Scientist: The target is an adhesin from Bacillales, with this sequence: MNVTSDAVEFLKSVVEEKGAEGIRFFKAGEGCCGPSFGLGLDPSQESDQIHQLDGLQLAVDAELKDSVDAITLDVEETPEGPQIVMLGGNAC

The starting design is an 81-residue minibinder: SLRIHLYDRSPPLDGFTLYWYRARNRVYFAIRDERTGRGTPAEGPLSADEIVIDDPNYRYRIRRDKKGNWYLVSVEPLPPQ

Co-folded model of the target and the binder:
């Protein structure tokens, strides 16, 4: 899984503001074009694959470790503030 | 590109974790069964005090506290059909 420098900095600021351990990448449900994903302000789970990204702890649910190789997390500015976006993957 | 939302997390109940975020006048949930890794999506209006969600196996009751945080009140098994 790839995370842009801008996304890392944004996520670090959120983790610090909320006093969390880090960020967890998890499956939030099933969509019509495959799984939907989320980022949780969450302690890691025992089976998670842990990544240290320039001071950010990112945990990837063990169920997803093979699904994330082609995924990039980036951040876009919106009128409501910064928003994490997923780039890549073979979604429809 | 697809949006990926940042979820707040409530304390787990009975092996289930409630994740939630607010957007505009709605609240969005992912109810994760930590034993299986399965997620149940849900949503409702921010004006609601309680939201009840069924999947095939469970009934979930979700309430909002005075600070605007959402949490599971109960996870009730549903009878088999």
């Amino acid at each position: 899984m790839n995370v842009t420098s801008d996304a890392v900095e944004f996520l670090k600021s959120v983790v610090e503001e909320k006093g969390a351990e880090g960020i967890r990448f998890f499956k939030a449900g099933e969509g019509c074009c495959g799984p939907s994903f989320g980022l949780g302000l969450d302690p890691s789970q025992e089976s998670d694959q842990i990544h240290q990204l320039d001071g950010l702890q990112l945990a990837v649910d063990a169920e997803l470790k093979d699904s994330v190789d082609a995924i990039t997390l980036d951040v876009e500015e919106t009128p409501e503030g910064p928003q994490i976006v997923m780039l890549g993957g073979n979604a429809c | 590109s697809l949006r990926i939302h940042l979820y707040d997390r409530s304390p787990p109940l009975d092996g289930f974790t409630l994740y939630w975020y607010r957007a505009r006048n709605r609240v969005y949930f992912a109810i994760r069964d930590e034993r299986t890794g399965r997620g149940t999506p849900a949503e409702g209006p921010l004006s609601a005090d309680e939201i009840v969600i069924d999947d095939p196996n469970y009934r979930y009751r979700i309430r909002r506290d005075k600070k605007g945080n959402w949490y599971l009140v109960s996870v009730e098994p549903l009878p088999p059909q």

Where do they meet?

Colleague: Every structure and binding change here is a computational prediction, not an observation. The binder's N-terminal stretch makes backbone hydrogen bonds with target Leu39, Leu41, Ile84 and Met86, and its side chains meet a largely hydrophobic surface that includes Val14, Phe26 and Phe37. Around the edge, target Lys18, Arg24, Asp42, Asp61 and Glu80 form salt bridges with the binder.

Scientist: The first step changes binder Arg3 to Val and His5 to Tyr. Arg3 rests against target Gln83, and the His5 backbone bonds to target Leu39. True or false: the variant is predicted to bind less tightly than the start.

Colleague: False; predicted binding is roughly equal, so the start remains the current lead. Both contacts persist, and binder Ser1 gains one with target Val85. Neither original side chain seems essential.

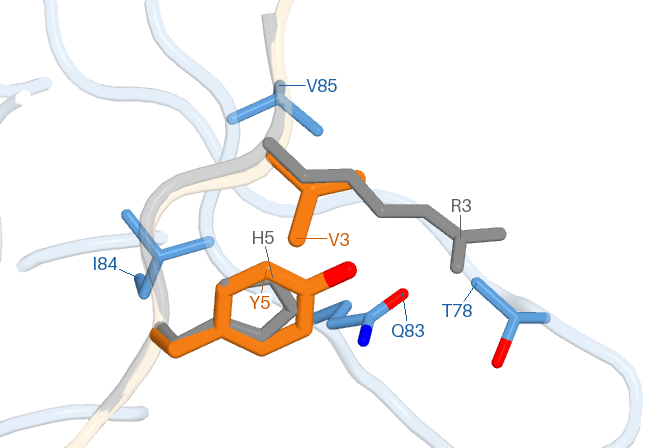
Arg3 to Val and His5 to Tyr near target Gln83, Ile84 and Val85, with old side chains gray, new ones orange and target residues blue. Throughout, dashed lines are the polar contacts of just the one model drawn; the discussion ignores those that don't recur across predictions.

Scientist: What is the expected outcome of Arg3 to Gly, Tyr19 to Phe and Glu34 to Val? On the target, Arg3 touches Gln83, Tyr19 contacts Phe26 and Gly40 and hydrogen-bonds to Asp42, and Glu34 pairs with Arg24.

Colleague: Probably greatly diminished binding, with no reliably modelled complex. Losing the tyrosine hydroxyl, losing the salt bridge and loosening the backbone with glycine could each contribute.

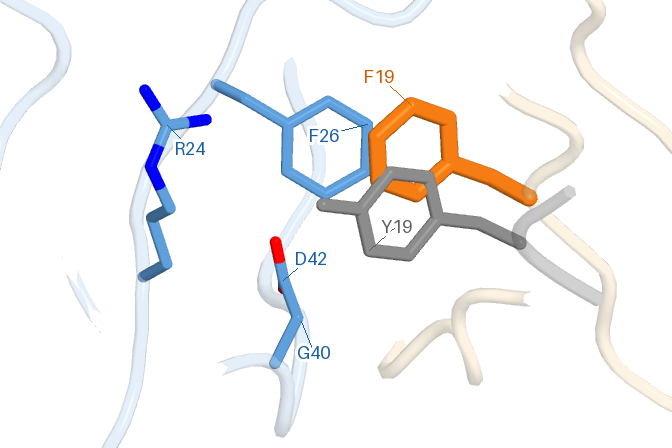
Tyr19 to Phe beside target Phe26, Gly40 and Asp42.

Scientist: Binder Leu2 lies against target Met86, and Ile4 sits among target Phe37, Gly38, Leu39 and Met86. Sort Leu2 to Gln with Ile4 to Asn: stronger binder, weaker binder or no change.

Colleague: A much weaker binder is predicted, and its placement is uncertain. Polar amides probably give up water here without finding good partners in return.

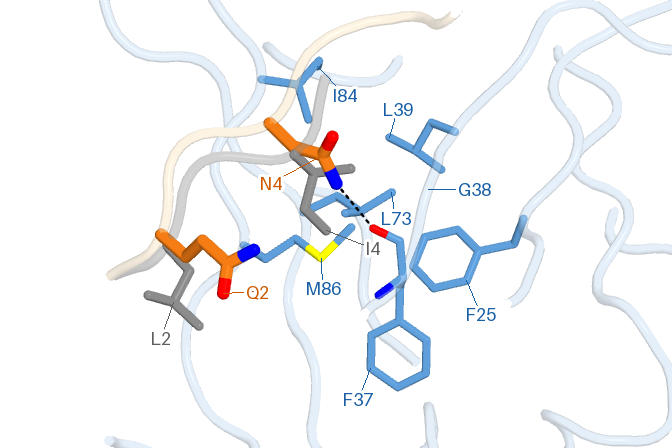
Ile4 to Asn and Leu2 to Gln near target Phe37, Leu39 and Met86.

Scientist: Take Ile4 to Trp, in that same patch, with Gly39 to His, where the binder grazes target Lys27, Ala28 and Gly29. True or false: predicted binding weakens.

Colleague: True, by a wide margin, and no trustworthy arrangement emerges. Both substitutions add considerable bulk, so crowding at either site is plausible.

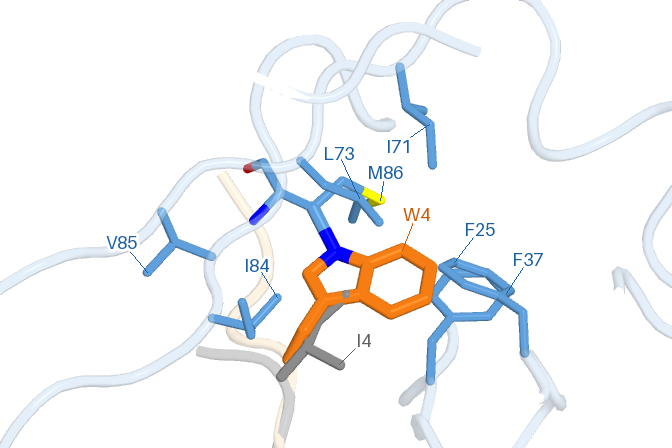
Ile4 to Trp among target Phe37, Ile84 and Met86.

Scientist: What should we expect from His5 to Pro with Gly39 to Val? His5 has its backbone bond to target Leu39, and Gly39 only skims target Ala28 and its neighbours.

Colleague: Improved binding is predicted, and this becomes the current lead. Pro5 keeps the backbone bond, and Val39 settles against target Ala28. Binder Ser1, Ile4 and Tyr7 gain packing with target Val85, Ile84 and Ala28 respectively, while Leu6 loses target Phe10. Proline may stiffen the loop and valine may fill a gap, but their contributions cannot be separated.

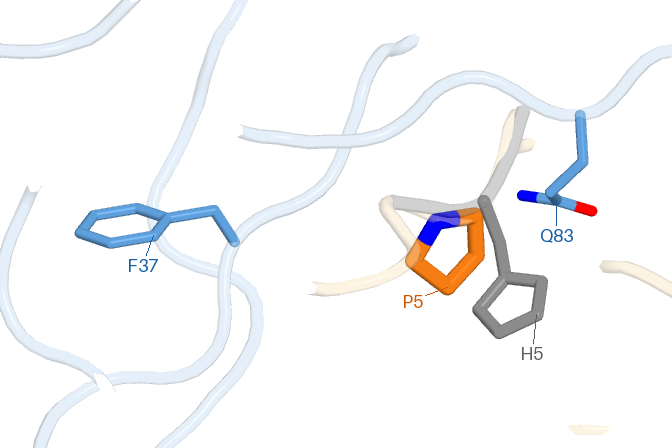
His5 to Pro near target Phe37 and Gln83.

Scientist: With Pro5 and Val39 carried forward, consider Ile4 to Ser, Tyr19 to Thr and Val39 to Gln. On the target, Ile4 occupies the Phe37 patch, Tyr19 meets Phe26 and Asp42, and Val39 meets Ala28. Stronger, weaker or unchanged?

Colleague: Far weaker in the prediction, without a dependable structure. Each substitution trades a hydrophobic or aromatic side chain for a more polar one, which likely costs packing.

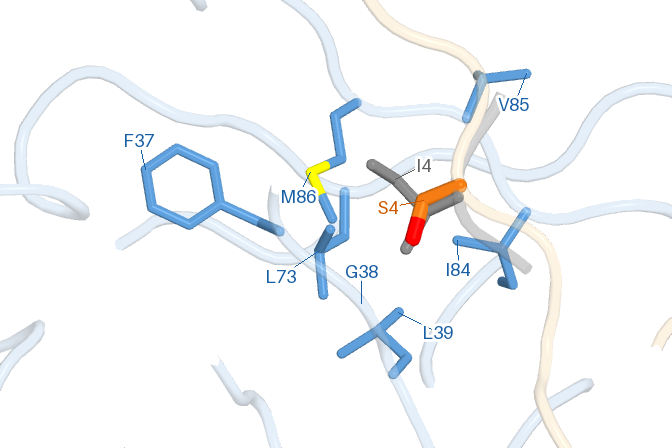
Ile4 to Ser among target Phe37, Leu39 and Ile84.

Scientist: Now Leu2 to Val, Leu6 to Glu and Ala30 to Ile. Leu2 touches target Met86, Leu6 lies against target Val14 and Leu39, and Ala30 brushes target Phe26 and Ala28. True or false: modelled binding falls below the current lead's.

Colleague: True, it falls sharply, and the binder cannot be placed with confidence. A charge against those hydrophobic residues is a likely cost, though the other substitutions may matter too.

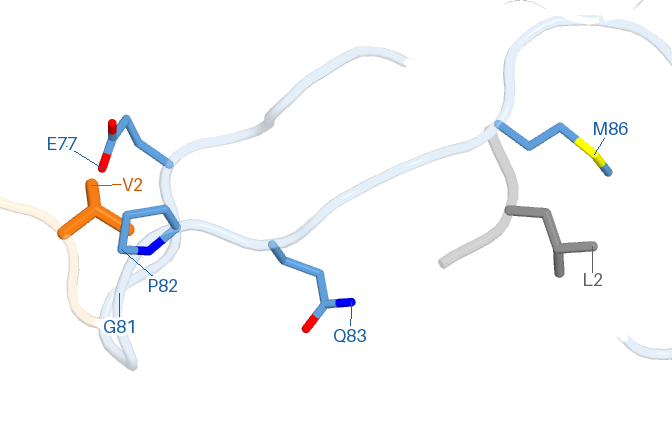
Leu2 to Val near target Gln83 and Met86, with the variant laid onto the earlier design's pose.

Scientist: What is expected of Leu2 to Gln and Ile4 to Asn on the current lead? Leu2 still meets target Met86, and Ile4's packing now includes target Ile84.

Colleague: Probably much poorer binding again, with no settled complex. Pro5 and Val39 apparently cannot offset the loss of these hydrophobic side chains.

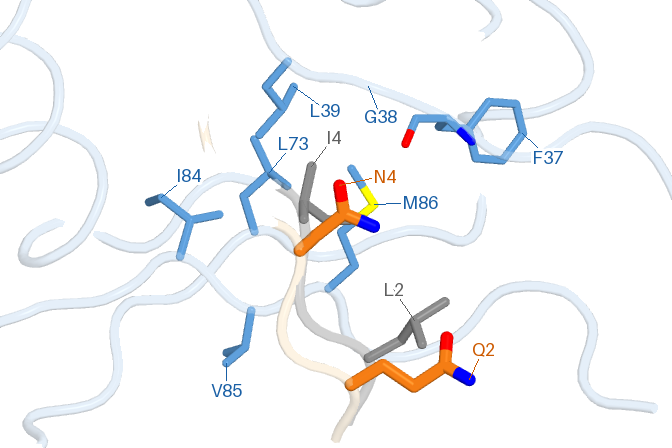
Ile4 to Asn and Leu2 to Gln beside target Phe37, Ile84 and Met86.

Scientist: Ile4 sits in its patch, Pro5 bonds to the backbone of target Leu39, and Ala30 grazes target Phe26 and Ala28. Which bin takes Ile4 to Val, Pro5 to Arg and Ala30 to Asn: stronger, weaker or unchanged?

Colleague: Much weaker, as computed, with contacts too uncertain to read. Valine may underfill the patch and arginine may free the loop, but neither effect is isolated from Asn30.

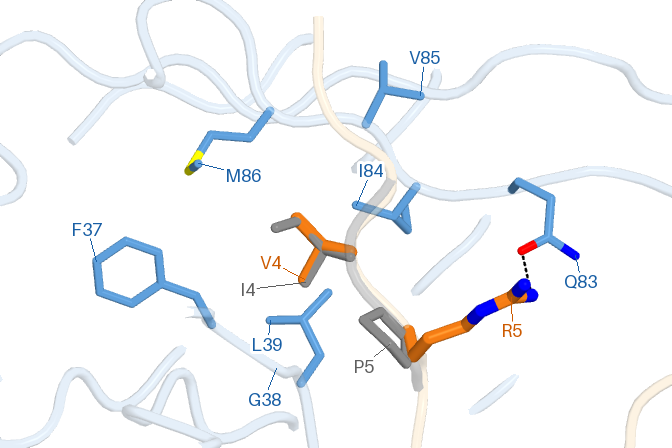
Ile4 to Val and Pro5 to Arg near target Phe37, Leu39 and Gln83.

Scientist: This step changes Ile4 to Tyr and Leu6 to Trp. Both old residues touch target Leu39, with Ile4 toward target Phe37 and Leu6 toward target Val14. True or false: predicted affinity drops.

Colleague: True, steeply, and no convincing binding mode is found. The large rings may hold the backbones too far apart to pair.

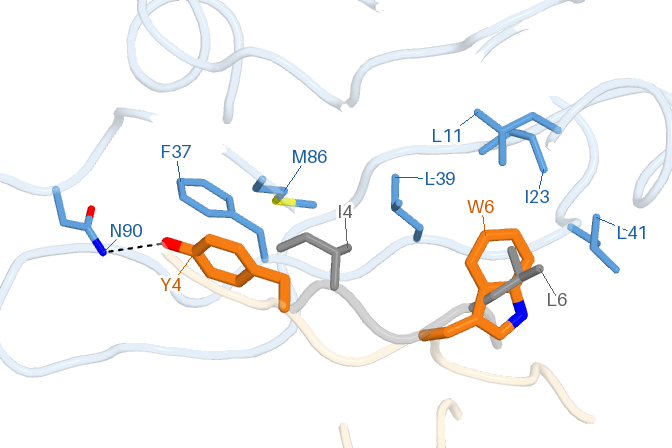
Ile4 to Tyr and Leu6 to Trp among target Leu11, Phe37 and Leu39.

Scientist: What is the forecast for Arg3 to Leu, Ile4 to Gln and Tyr7 to Val? On the target, Arg3 meets Gln83, Ile4 meets the Phe37 patch, and Tyr7 covers Phe26, Ala28 and Gly38 while its backbone bonds to Leu39 and Leu41.

Colleague: A large predicted loss of binding, with the geometry unresolved. A polar residue at position 4 and a missing ring at 7 probably undermine neighbouring anchors.

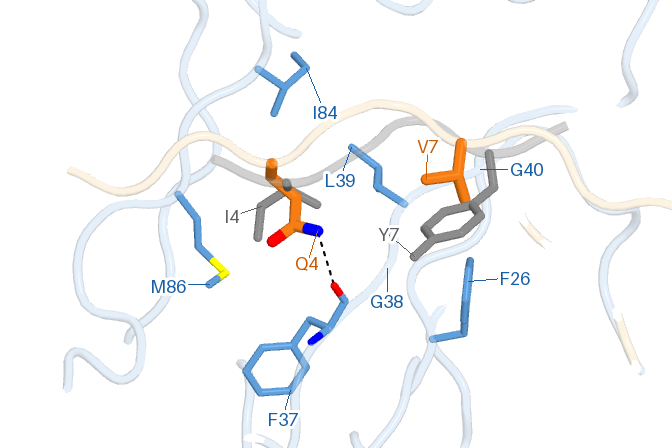
Ile4 to Gln and Tyr7 to Val near target Phe26, Phe37 and Gly38.

Scientist: Sort Ile4 to Thr with Glu34 to Gln as stronger, weaker or unchanged. Ile4 has its hydrophobic neighbours, and Glu34 hydrogen-bonds to target Gln45 in the current lead.

Colleague: Predicted to be far weaker, with no secure placement. Glutamine can still hydrogen-bond, so suspicion falls more on threonine, which branches like isoleucine but is smaller and polar.

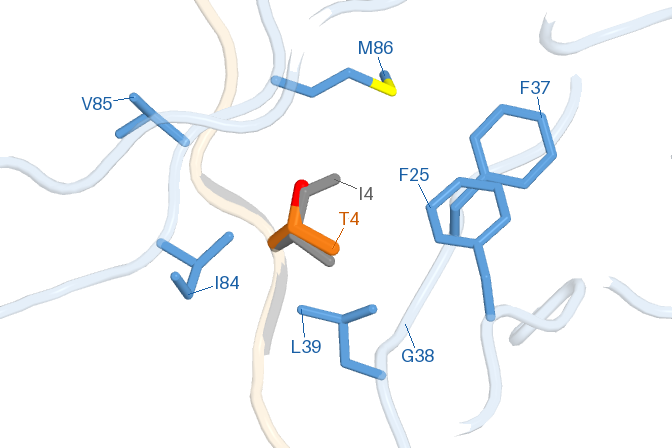
Ile4 to Thr among target Phe37, Leu39 and Ile84.

Scientist: Consider Ser1 to Lys, Leu2 to Val and Leu6 to Gly. On the target, Ser1 touches Val85, Leu2 touches Met86, and Leu6 touches Val14 and Leu39. True or false: the variant is expected to bind less tightly.

Colleague: True, much less, and the modelled complex is unreliable. Trimming both leucines plausibly removes hydrophobic contact, and glycine may destabilize the strand.

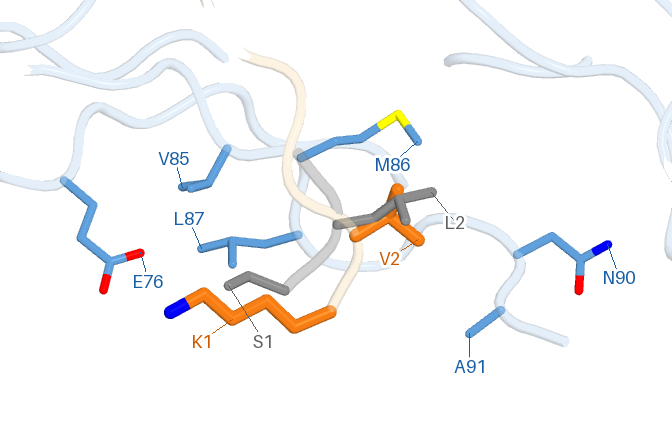
Ser1 to Lys and Leu2 to Val near target Glu76, Val85 and Met86.

Scientist: What is the likely result of Ser1 to Lys with Ile4 to Leu? The old residues meet target Val85 and the Phe37 patch, respectively.

Colleague: Diminished binding is predicted, though the loss is less severe. Lys1 forms a salt bridge with target Glu76 and reaches target Leu87. Leu4 gains target Phe25, but both it and Leu2 lose packing against target Met86, and binder Arg9 loses its salt bridge to target Asp42. Shape at position 4 may matter even when size and hydrophobicity are preserved.

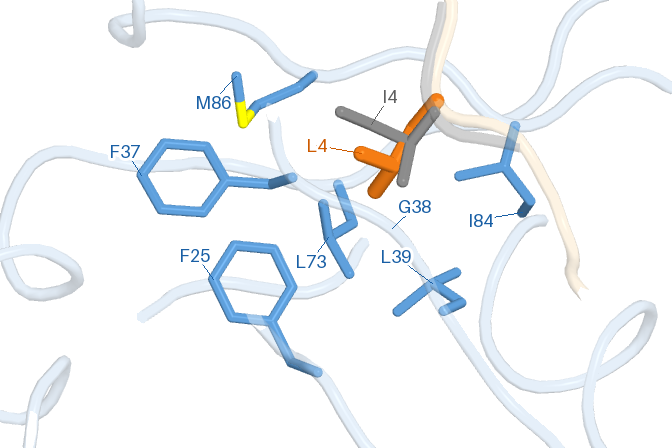
Ile4 to Leu among target Phe25, Phe37 and Met86.

Scientist: Arg3 leans on target Gln83, and Pro5 bonds to the backbone of target Leu39. Is Arg3 to Phe with Pro5 to Ile stronger, weaker or unchanged?

Colleague: Much weaker by prediction, with no clear docking arrangement. Losing proline's constraint might contribute, but histidine and tyrosine are accommodated there in earlier designs, so the cause stays unclear.

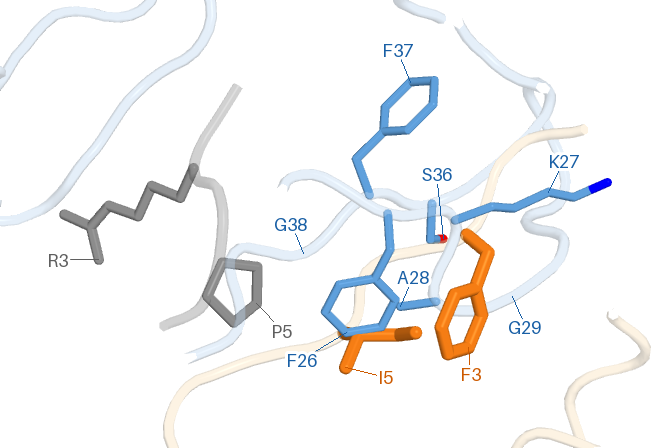
Arg3 to Phe and Pro5 to Ile, laid onto the earlier design's pose, with target Phe26, Phe37 and Gly38.

Scientist: Now Arg3 to Glu, Arg9 to Tyr and Pro41 to Met. On the target, Arg3 touches Gln83, Arg9 contacts Pro43 and forms a salt bridge with Asp42, and Pro41 grazes Ala28. True or false: predicted binding weakens.

Colleague: False; it is predicted to bind far more tightly and becomes the current lead. Glu3 keeps the Gln83 contact. Tyr9 gives up the salt bridge but lies against target Leu41, Asp42 and Pro43, while binder Met41 and Val39 both reach target Gly29. Broader packing may explain the gain, though no single substitution can take the credit.

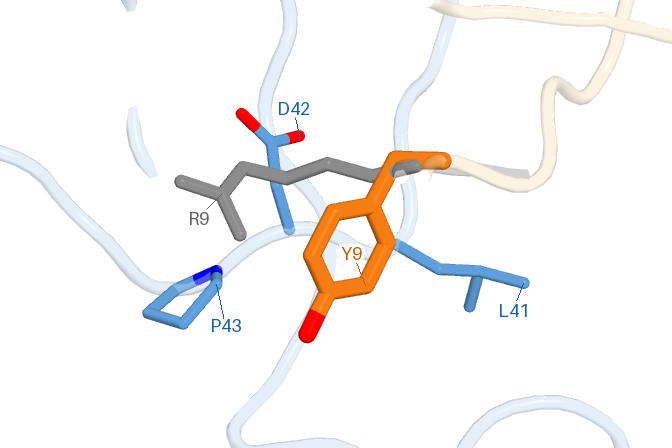
Arg9 to Tyr beside target Leu41, Asp42 and Pro43.

Scientist: With Glu3, Tyr9 and Met41 carried forward, what is expected of Leu2 to Val and Ile4 to Tyr? Leu2 meets target Met86, and Ile4's patch now includes target Val85.

Colleague: Probably greatly reduced binding. Val2 keeps only the backbone bond to target Met86, and Tyr4's packing shrinks to target Phe37 and Met86. Pro5 loses its bond to target Leu39, Tyr7 loses target Ala28 and Val39 loses target Gly29, although binder Arg32 gains a bond to target Lys27. The ring seems to fit poorly and disturb its neighbours.

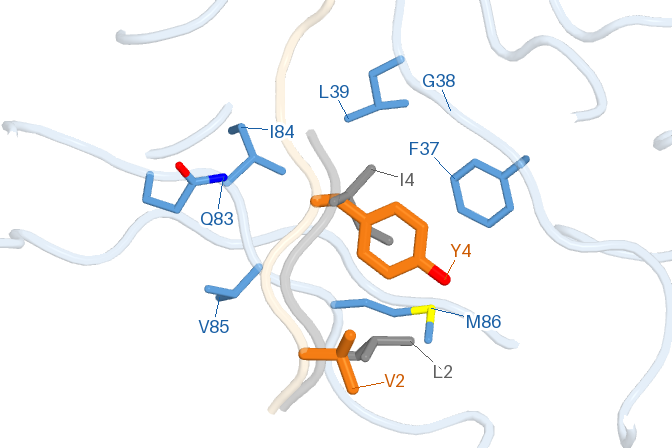
Ile4 to Tyr and Leu2 to Val near target Phe37, Leu39 and Met86.

Scientist: Sort Leu2 to Trp with Leu6 to Phe: stronger, weaker or no change. Leu2 rests on target Met86, and Leu6 on target Val14 and Leu39.

Colleague: A far weaker binder, as modelled, despite new contacts. Trp2 reaches target Asn90, Phe6 reaches target Leu11 and Ile23, and Glu34 pairs with target Arg24. However, Ile4 loses target Val85, Tyr7 loses its backbone bond to target Leu41, and Asp8 loses its salt bridge to target Lys18. The extra bulk may shift the binder's strand.

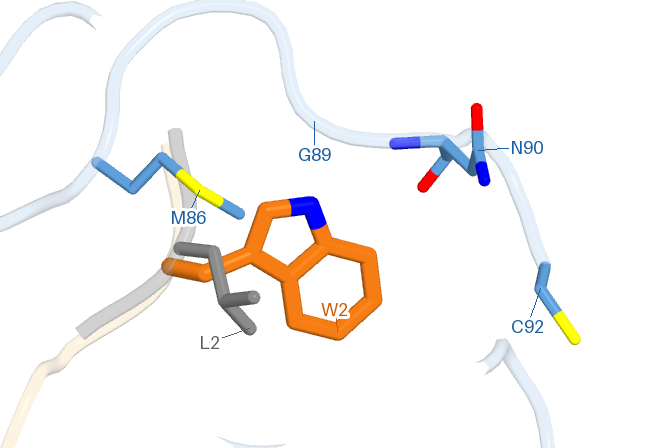
Leu2 to Trp near target Met86 and Asn90.

Scientist: What is the expected outcome of Tyr7 to Met and Tyr9 to Arg? Tyr7 covers target Phe26, Ala28 and Gly38, and Tyr9 lies along target Leu41, Asp42 and Pro43.

Colleague: Much weaker predicted binding. Met7 retains target Phe26 and the backbone bond to target Leu39, but not the one to Leu41. Arg9 regains its salt bridge with target Asp42, while binder Asp8 and Glu34 lose their links to target Lys18 and Gln45. The rings probably seat this strand better than flexible side chains do.

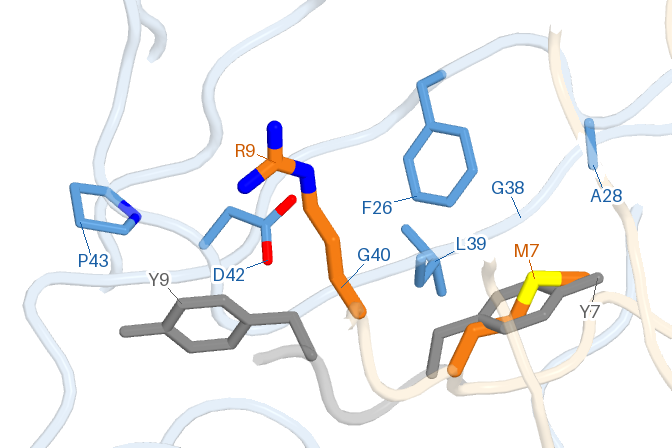
Tyr7 to Met and Tyr9 to Arg near target Phe26, Asp42 and Pro43.

Scientist: Which design is best overall?

Colleague: The one carrying Arg3 to Glu, His5 to Pro, Arg9 to Tyr, Gly39 to Val and Pro41 to Met. It has a confidently modelled interface and is predicted to bind far better than the start: SLEIPLYDYSPPLDGFTLYWYRARNRVYFAIRDERTGRVTMAEGPLSADEIVIDDPNYRYRIRRDKKGNWYLVSVEPLPPQ

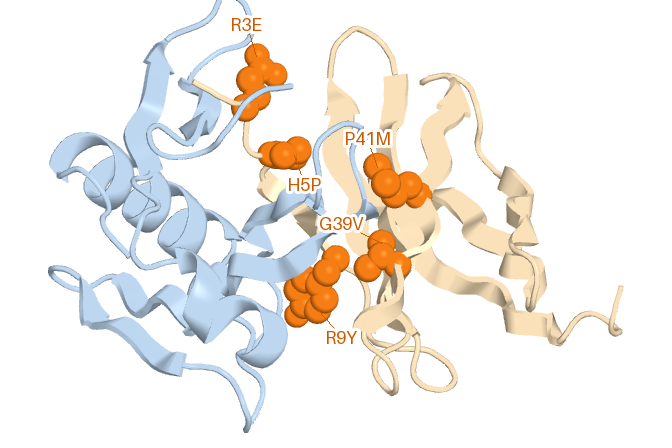
The final complex, with the target pale blue, the binder pale orange and side chains that differ from the start as orange spheres.

Scientist: What does this target want from a binder?

Colleague: The predictions favor an extended N-terminal segment whose backbone pairs with target Leu39, Leu41, Ile84 and Met86. Aliphatic side chains appear to anchor it: Leu2 on target Met86, Ile4 among target Phe37, Leu39 and Ile84, and Leu6 by target Val14. Tyrosines at binder positions 7, 9 and 19 cover the surface around target Phe26 and Asp42, while Asp8 and Arg32 pair with target Lys18 and Asp61.

The predicted gains come in groups, Pro5 with Val39 and Glu3 with Tyr9 and Met41, and both add nonpolar contact around target Ala28 and Gly29.

The predictions disfavor polar, smaller or bulky aromatic replacements at binder positions 2, 4 and 6, and removal of the Tyr7 ring. Every variant lacking Ile4 fares worse, although each carries other substitutions too. Added contacts look most useful when they leave those anchors and the backbone pairing intact.